# A nanobody on the proline stretch of a bacterial monooxygenase

Two neighbouring prolines stand out at this site, set in a run of alanines and valines near the end of the target chain. They offer a rigid, greasy surface with no charge of its own. The target is an antibiotic biosynthesis monooxygenase from Alphaproteobacteria, and the sequence shown may be one domain of it. The binder is a nanobody. Both chains are numbered sequentially from their first residue.

Target: MILERALITVKPGQAEAFKAAFALARPHIEGSKGCRKVEMRPGIENPEDFLLLVWWDMLEDHTVGFRQSDAFTQWRAILGPLFAAPPAVVHHEEPL

Starting binder: DVQLVESGGGLVQAGGSLRVSCAASGRTSSIEVVGWFRQAPGKEREFVAAIDTYYDNAYYADSVKGRFTISRDSAKNTVYLQMNSLKPEDTAVYYCAAVLDGLYSGRLTEKSFNYWGQGTQVTVSS

This is the structural model for those sequences.
Amino acid sequence: MILERALITVKPGQAEAFKAAFALARPHIEGSKGCRKVEMRPGIENPEDFLLLVWWDMLEDHTVGFRQSDAFTQWRAILGPLFAAPPAVVHHEEPL
Amino acid sequence: DVQLVESGGGLVQAGGSLRVSCAASGRTSSIEVVGWFRQAPGKEREFVAAIDTYYDNAYYADSVKGRFTISRDSAKNTVYLQMNSLKPEDTAVYYCAAVLDGLYSGRLTEKSFNYWGQGTQVTVSS
Repeated sequence: MILERALITVKPGQAEAFKAAFALARPHIEGSKGCRKVEMRPGIENPEDFLLLVWWDMLEDHTVGFRQSDAFTQWRAILGPLFAAPPAVVHHEEPL
Repeated sequence: DVQLVESGGGLVQAGGSLRVSCAASGRTSSIEVVGWFRQAPGKEREFVAAIDTYYDNAYYADSVKGRFTISRDSAKNTVYLQMNSLKPEDTAVYYCAAVLDGLYSGRLTEKSFNYWGQGTQVTVSS
């Protein structure tokens, strides 16, 4: 099991719109093969920064399965217009 | 690694248009973000536009919004910057930059990019 961590900056003034959009987008990623848990955390120091955490069974469930799916097409269509910059995406192994 | 080669710079009259291209070679499948920066004489290099490979979203500096369009041809590993309604203030060396998967910091600044082209001169005359 691996952790996807995405840092997301939304367009100025769009933090509340992004929260609403995430509620609509959430089922698409949660329903994806190998997805165990999804968290979206608004930033404290910068409320327009968001932390997305997704637990995947395998890296390829995210990087191939989800990224090539109709679910990703929906996810992108709902959230993408609100990004101020490309999300910074990395993955981590299990905790020590 | 990744090599970036810009082309299409030149001299153009104010109000005119120009298209610059950035051809990528090497580990192109690992590129996460491609950006354009520019540097006018005596100034710092500044962000112009970027496109990401995950969402295919374009991002623009306020000074170029509505005038410049960035696009990507993944089959040719090439990113284009269409520059319309050019102003003398757009005169600069234009640099293509790229960052690979897992290395992008989340900011569209010079330090976020690891690979740079040699630059192409764009000169806008009155």

Every structure and every binding outcome below was computed by a model; none was measured in an experiment.

## The site and the starting interface

The prolines are P86 and P87 of the target. In the starting design, the binder's V33 (CDR1), D52 and Y59 (CDR2), and Y104 and L108 (CDR3) all met P86. Y59 also covered the target's F83, A84 and A85. Beside this stretch lies a helical face of the target with F72, W75 and two arginines, R67 and R76. The binder's Y55 sat among F72, W75, R76, F83 and P87, while its Y54 leaned on R67. N57 hydrogen-bonded to the backbone of the target's G80.

## The loop edges: CDR3 and CDR1

The first variant carried E110->D, late in CDR3. Predicted binding of the target improved after this edit, and D110 was carried forward. Neither the old glutamate nor the new aspartate had a lasting contact with the target. The one change appeared elsewhere, where the binder's Y54 gained a hydrogen bond to R67. Both residues are acidic, so the contacts give no direct explanation for the gain.

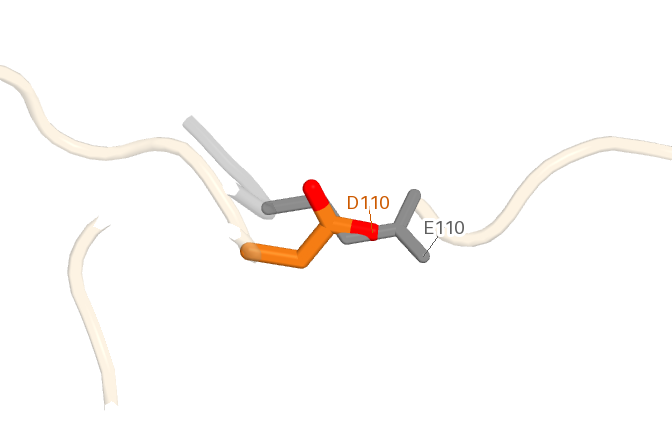
E110->D in the binder, old side chain in gray and new one in orange, with no target residue close enough to be drawn. Throughout, dashed lines are the polar contacts of just the one model drawn; some don't hold up in repeat predictions, and the text doesn't count them.

The next edit was E32->H in CDR1. Introducing it into the binder greatly increased its predicted affinity for the target, so H32 joined D110 in the best design so far. E32 had only grazed P87 and V89, and H32 made similarly light contact with P86 and P87. Y54 now lay against V89 but lost its hydrogen bond to R67. A plausible reason is that a full negative charge no longer sat beside a greasy patch.

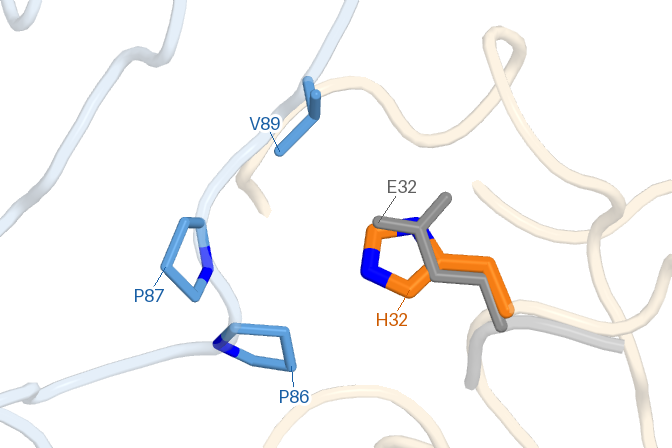
E32->H in the binder beside the target's P86, P87 and V89.

S105->K put a long, positively charged side chain in CDR3. Carrying it, the binder was predicted to form an interaction that about matched that of the best design so far, which stayed unchanged. Serine and lysine alike touched the target's A88 only lightly. The likely reading is that this side chain contributes little to binding.

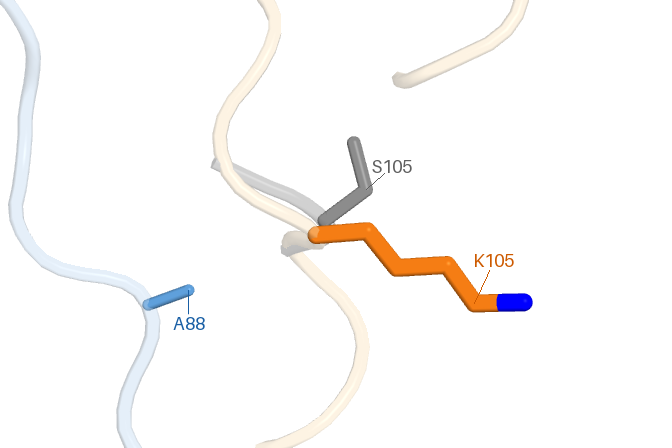
S105->K in the binder near the target's A88.

## CDR2, from the helix to the prolines

Y54->F removed only the hydroxyl group of the tyrosine. Effect on predicted affinity: about none, and Y54 was kept. Y54 had rested on R67 and V89, with its backbone hydrogen-bonded to R76. F54 kept R67 and the backbone bond but lost V89, while the binder's D101 gained a salt bridge with R67. The ring seems to matter more here than the hydroxyl.

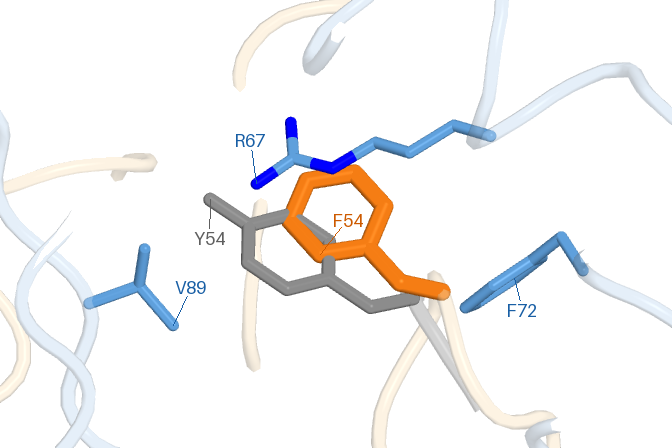
Y54->F in the binder with the target's R67, F72 and V89.

D52->K exchanged an acid for a longer, basic side chain. Predicted binding of the target deteriorated sharply after this edit, and D52 stayed. The aspartate had sat against P86. With lysine, the model gave no placement of the complex that could be trusted, so there are no new contacts to interpret. Reversing the charge while adding length, at a spot close against the proline, is a reasonable suspect.

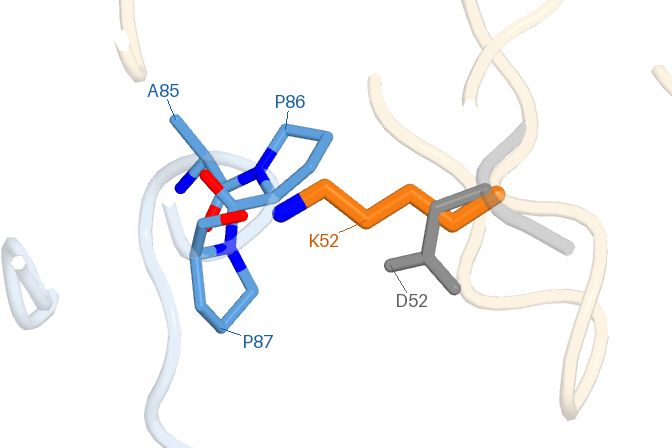
D52->K in the binder, laid onto the earlier design's pose, near the target's A85, P86 and P87.

Y54->S + G106->L combined a CDR2 edit with one in CDR3. Introducing the pair decreased the binder's predicted affinity, and neither edit was kept. S54 hydrogen-bonded to R67, touched F72 and kept the backbone bond to R76, but the contacts with R67's side and V89 were gone. L106 reached L7, I8, T9 and A88, where G106 had only brushed A85, P86 and A88. Meanwhile D52 lost P86, N57 lost its packing on G80 and Y59 lost F83. This variant cannot say which edit did the harm; added bulk at 106 may have disturbed the neighbouring contacts.

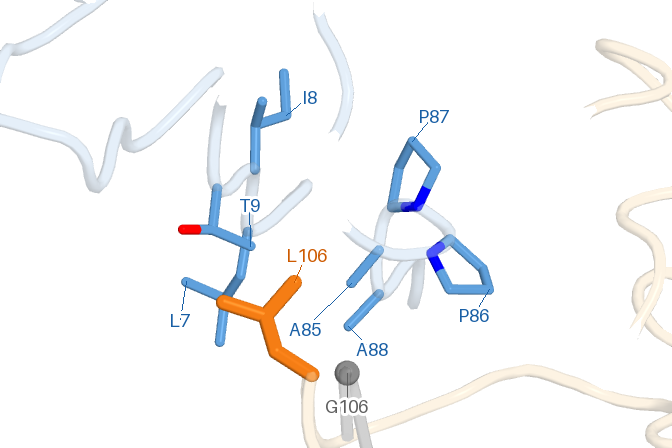
G106->L in the binder, from the double variant, with the target's L7, I8, T9, A85, P86, P87 and A88.

## Around P86: CDR1 and CDR3

V33->Q replaced a compact greasy residue with a longer polar one. Carrying it, the binder was predicted to form a far weaker interaction than the best design so far, and V33 stayed. Q33 still lay against P86, and the only listed loss was Y54's contact with V89. Since the main contact survived, the size of the drop probably owes something to placing a polar amide against a greasy proline.

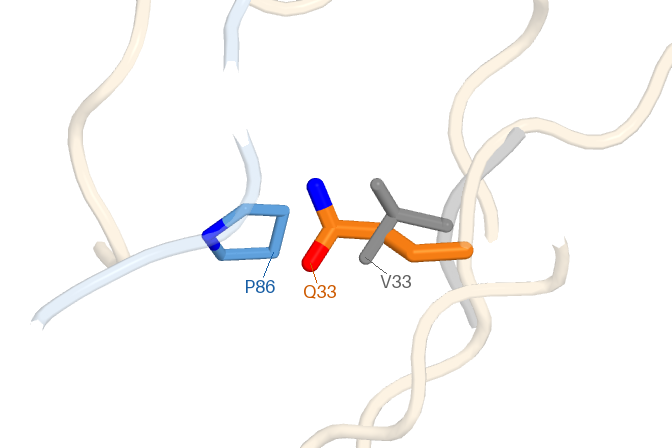
V33->Q in the binder against the target's P86.

G106->M placed a long, flexible side chain where glycine has none. Effect on predicted affinity: detrimental, and G106 was retained. M106 covered L7, I8, T9 and A88, the same target residues that L106 had reached. H32 and Y59 also gained hydrogen bonds to the backbones of P87 and A85, but L108 lost A85. More contacts did not mean better predicted binding; the cost of fitting a large side chain here may outweigh what it touches.

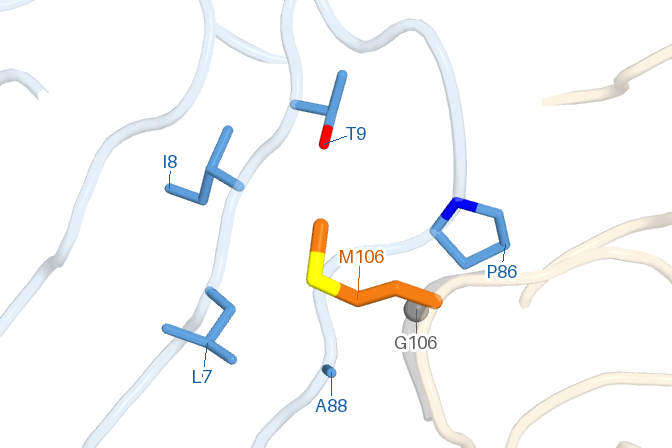
G106->M in the binder with the target's L7, I8, T9, P86 and A88.

## CDR2 and CDR1 across the site

T53->L + Y54->F paired two neighbouring CDR2 edits. Predicted binding of the target improved after the pair, and both L53 and F54 were carried forward. L53, like T53, had no lasting contact with the target. F54 again rested on R67 with its backbone bonded to R76, D101 again formed a salt bridge with R67, and L108 lost A85. Y54->F alone had made about no difference, so the gain appeared only once T53->L was added. T53->L was not tried by itself, and the contacts do not show how it would help.

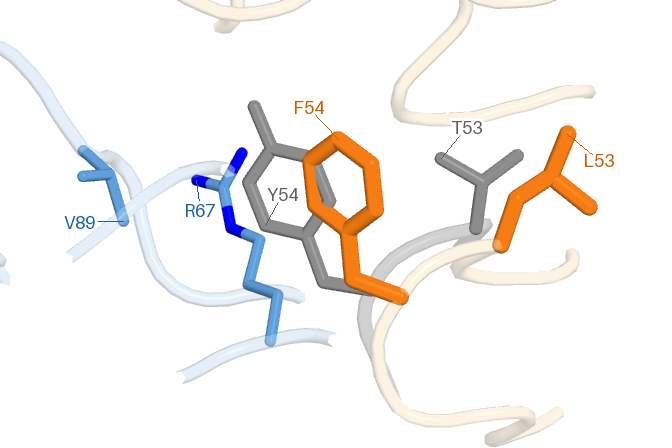
T53->L + Y54->F in the binder with the target's R67 and V89.

Y59->R replaced an aromatic ring with a long, charged chain. Introducing it greatly decreased the binder's predicted affinity, and Y59 was kept. The tyrosine had covered F83, A84, A85 and P86; the arginine only skimmed the last three. H32 gained contacts with P87 and V89, and N57 gained F83, but L108 lost P86. A charged group is a poor substitute for a ring on such a greasy surface.

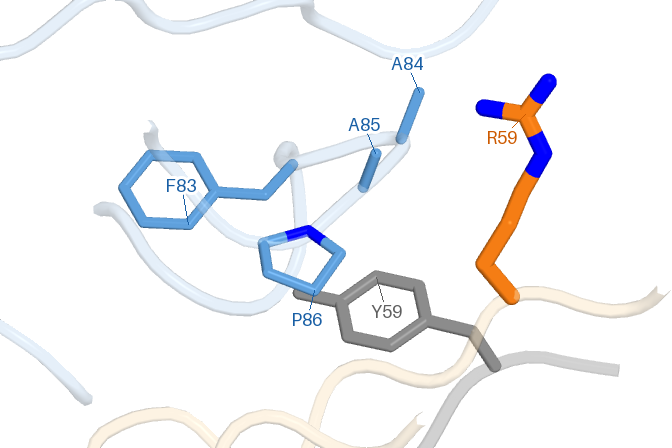
Y59->R in the binder over the target's F83, A84, A85 and P86.

V33->A shortened the CDR1 side chain without making it polar. Carrying it, the binder was predicted to bind far more weakly than the best design so far, so V33 remained. The contact with P86 disappeared, and a new hydrogen bond from H32 to the backbone of P87 did not make up for it. Alanine is probably too small to fill the space against the proline.

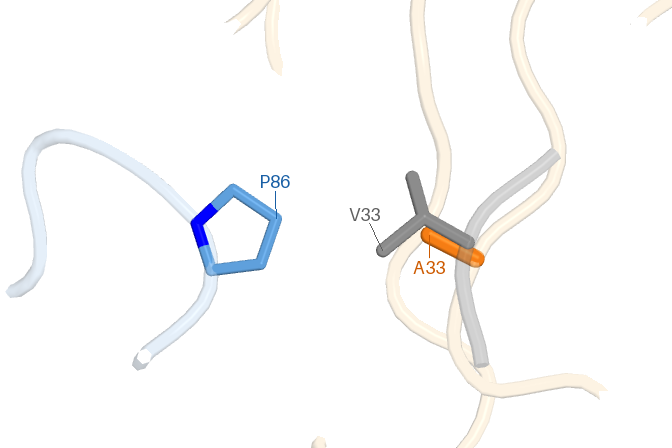
V33->A in the binder near the target's P86.

Y59->L kept a greasy side chain but gave up the ring. Effect on predicted affinity: strongly detrimental, and Y59 stayed. L59 held on to A85 alone, losing F83, A84 and P86. F54 gained F72, while L108 again lost P86. Leucine is likely too small to span the surface that tyrosine covers, so greasiness alone does not seem to be enough.

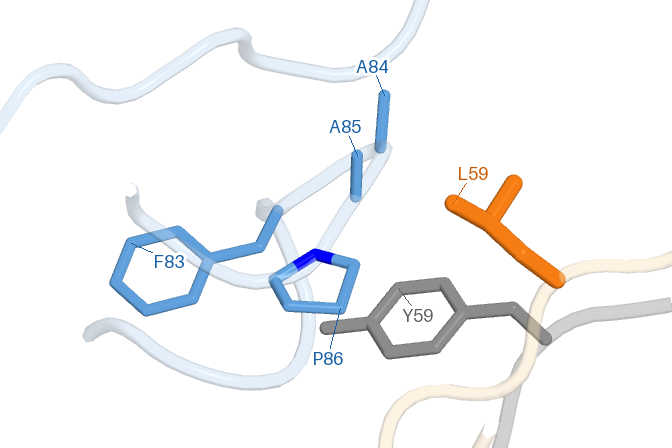
Y59->L in the binder with the target's F83, A84, A85 and P86.

## The valine edge and the centre

G102->D introduced a negative charge into CDR3. Predicted binding of the target deteriorated sharply after this edit, and G102 was retained. Glycine and aspartate both made only slight contact with V89 and V90, and Y104 even gained a hydrogen bond to the backbone of P86. The contacts therefore do not account for the loss, though a charge beside two valines is an unfavorable pairing.

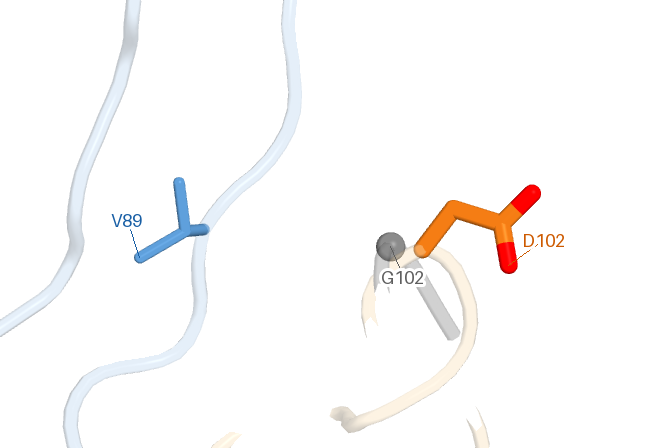
G102->D in the binder beside the target's V89.

V33->Y tested a large aromatic residue in CDR1. Introducing it greatly decreased the binder's predicted affinity, and V33 was kept. Y33 stayed against P86 and added a hydrogen bond to the backbone of P87, but Y55 lost its contact with P87. The extra bulk may have crowded its neighbour.

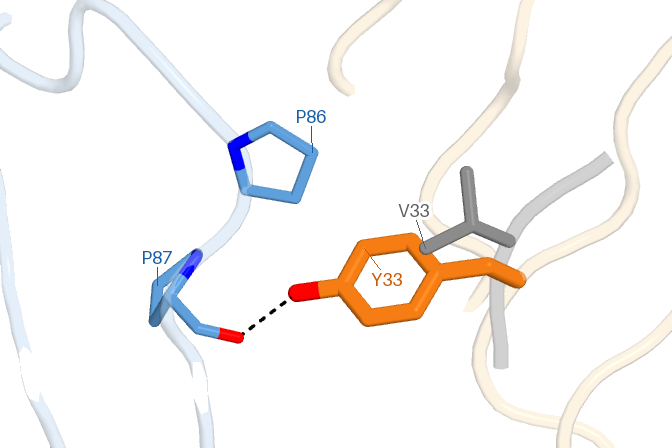
V33->Y in the binder with the target's P86 and P87.

## The R67 corner

F54->M replaced the ring with a flexible, greasy chain. Carrying it, the binder was predicted to form a weaker interaction than the best design so far, and F54 stayed. M54 kept both R67 and the backbone bond to R76, and even added F72. With no contact lost, the likeliest difference is the flat aromatic ring, which suits an arginine well.

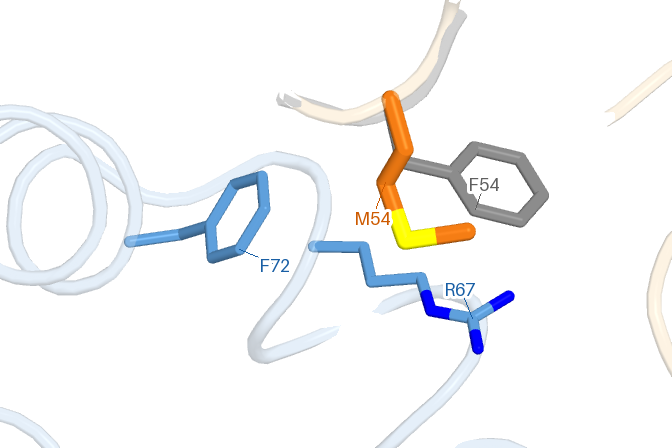
F54->M in the binder with the target's R67 and F72.

D101->Y removed an acid from CDR3. Effect on predicted affinity: detrimental, and D101 was retained. The aspartate had formed a salt bridge with R67, whereas Y101 had no lasting contact. F54 and Y55 shifted their backbone hydrogen bonds between R67 and R76, and F54 gained F72. Losing the opposite charge facing R67 is the simplest explanation.

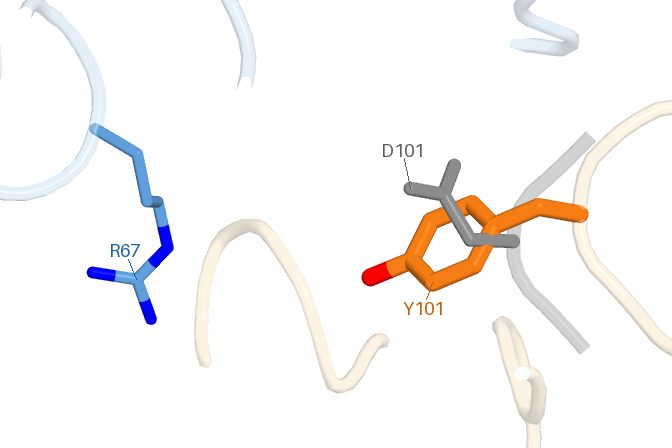
D101->Y in the binder near the target's R67.

D101->E kept the acid and lengthened it. Predicted binding of the target remained comparable after this edit, and the best design so far stood. E101 formed the same salt bridge with R67, which suggests that the charge matters more than the exact length.

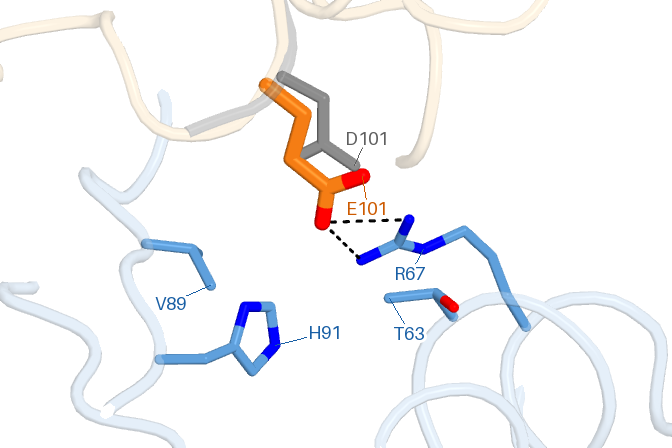
D101->E in the binder with the target's T63, R67, V89 and H91.

## The A88 edge

S105->P brought a rigid residue into CDR3. Introducing it left the binder's predicted affinity about unchanged, and S105 was kept. Proline, like serine, only lightly touched A88, consistent with a position that has little hold on the target.

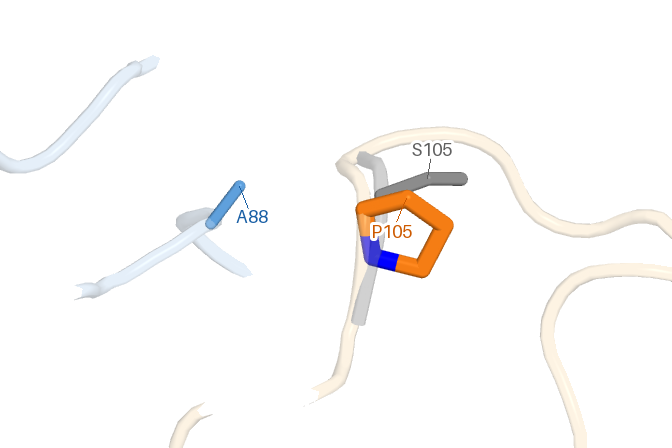
S105->P in the binder near the target's A88.

## The resulting binder

The best design overall carried E32->H + T53->L + Y54->F + E110->D, and its binding was predicted to be far better than that of the starting design. Its modelled interface kept the contacts on P86 and included salt bridges from D101 to R67 and from D56 to R76.

Final binder: DVQLVESGGGLVQAGGSLRVSCAASGRTSSIHVVGWFRQAPGKEREFVAAIDLFYDNAYYADSVKGRFTISRDSAKNTVYLQMNSLKPEDTAVYYCAAVLDGLYSGRLTDKSFNYWGQGTQVTVSS

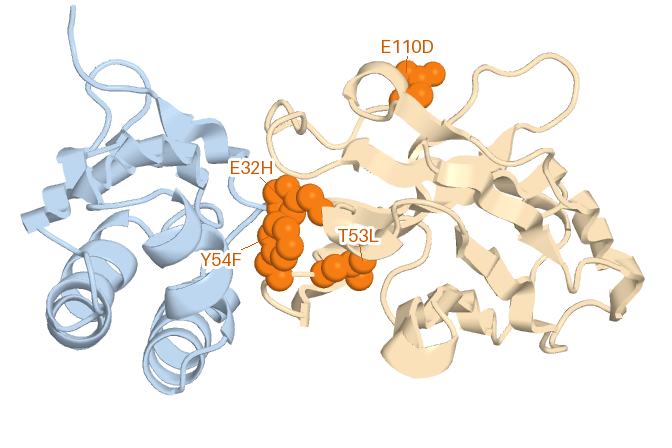
The whole final complex, target in pale blue and binder in pale orange, with the side chains that differ from the start (H32, L53, F54 and D110) as orange spheres.

## What this target wants from a binder

The predictions favor a close, greasy fit over P86, flanked by an aromatic ring and an acid at R67. Position 33 calls for valine: alanine, glutamine and tyrosine were all predicted to be far worse, so size and greasiness both appear to count. Position 59 calls for tyrosine, since neither a charged chain nor a smaller greasy one covered F83 through P86.

At position 54, an aromatic residue is favored. Tyrosine and phenylalanine were about equal, methionine was worse, and serine was tried only alongside a harmful kind of change at 106. Position 101 favors an acid, aspartate or glutamate, facing R67. Position 52 should not become lysine, though other replacements remain untested.

The predictions favor leaving glycine at 106, where two large greasy side chains gained contacts without gaining predicted affinity, and avoiding aspartate at 102. Histidine is favored over glutamate at 32. Position 105 tolerated quite different residues and is a sensible place to make changes for other reasons.

Two gains remain unexplained by contacts: aspartate at 110, and leucine at 53, which was seen only together with F54. Y55, D56, N57, Y104 and L108 also line the modelled interface, but none was varied, so their importance is inferred from contacts alone. The broader lesson is that counting new contacts is a poor guide here; keeping the fit around P86 matters more in these predictions.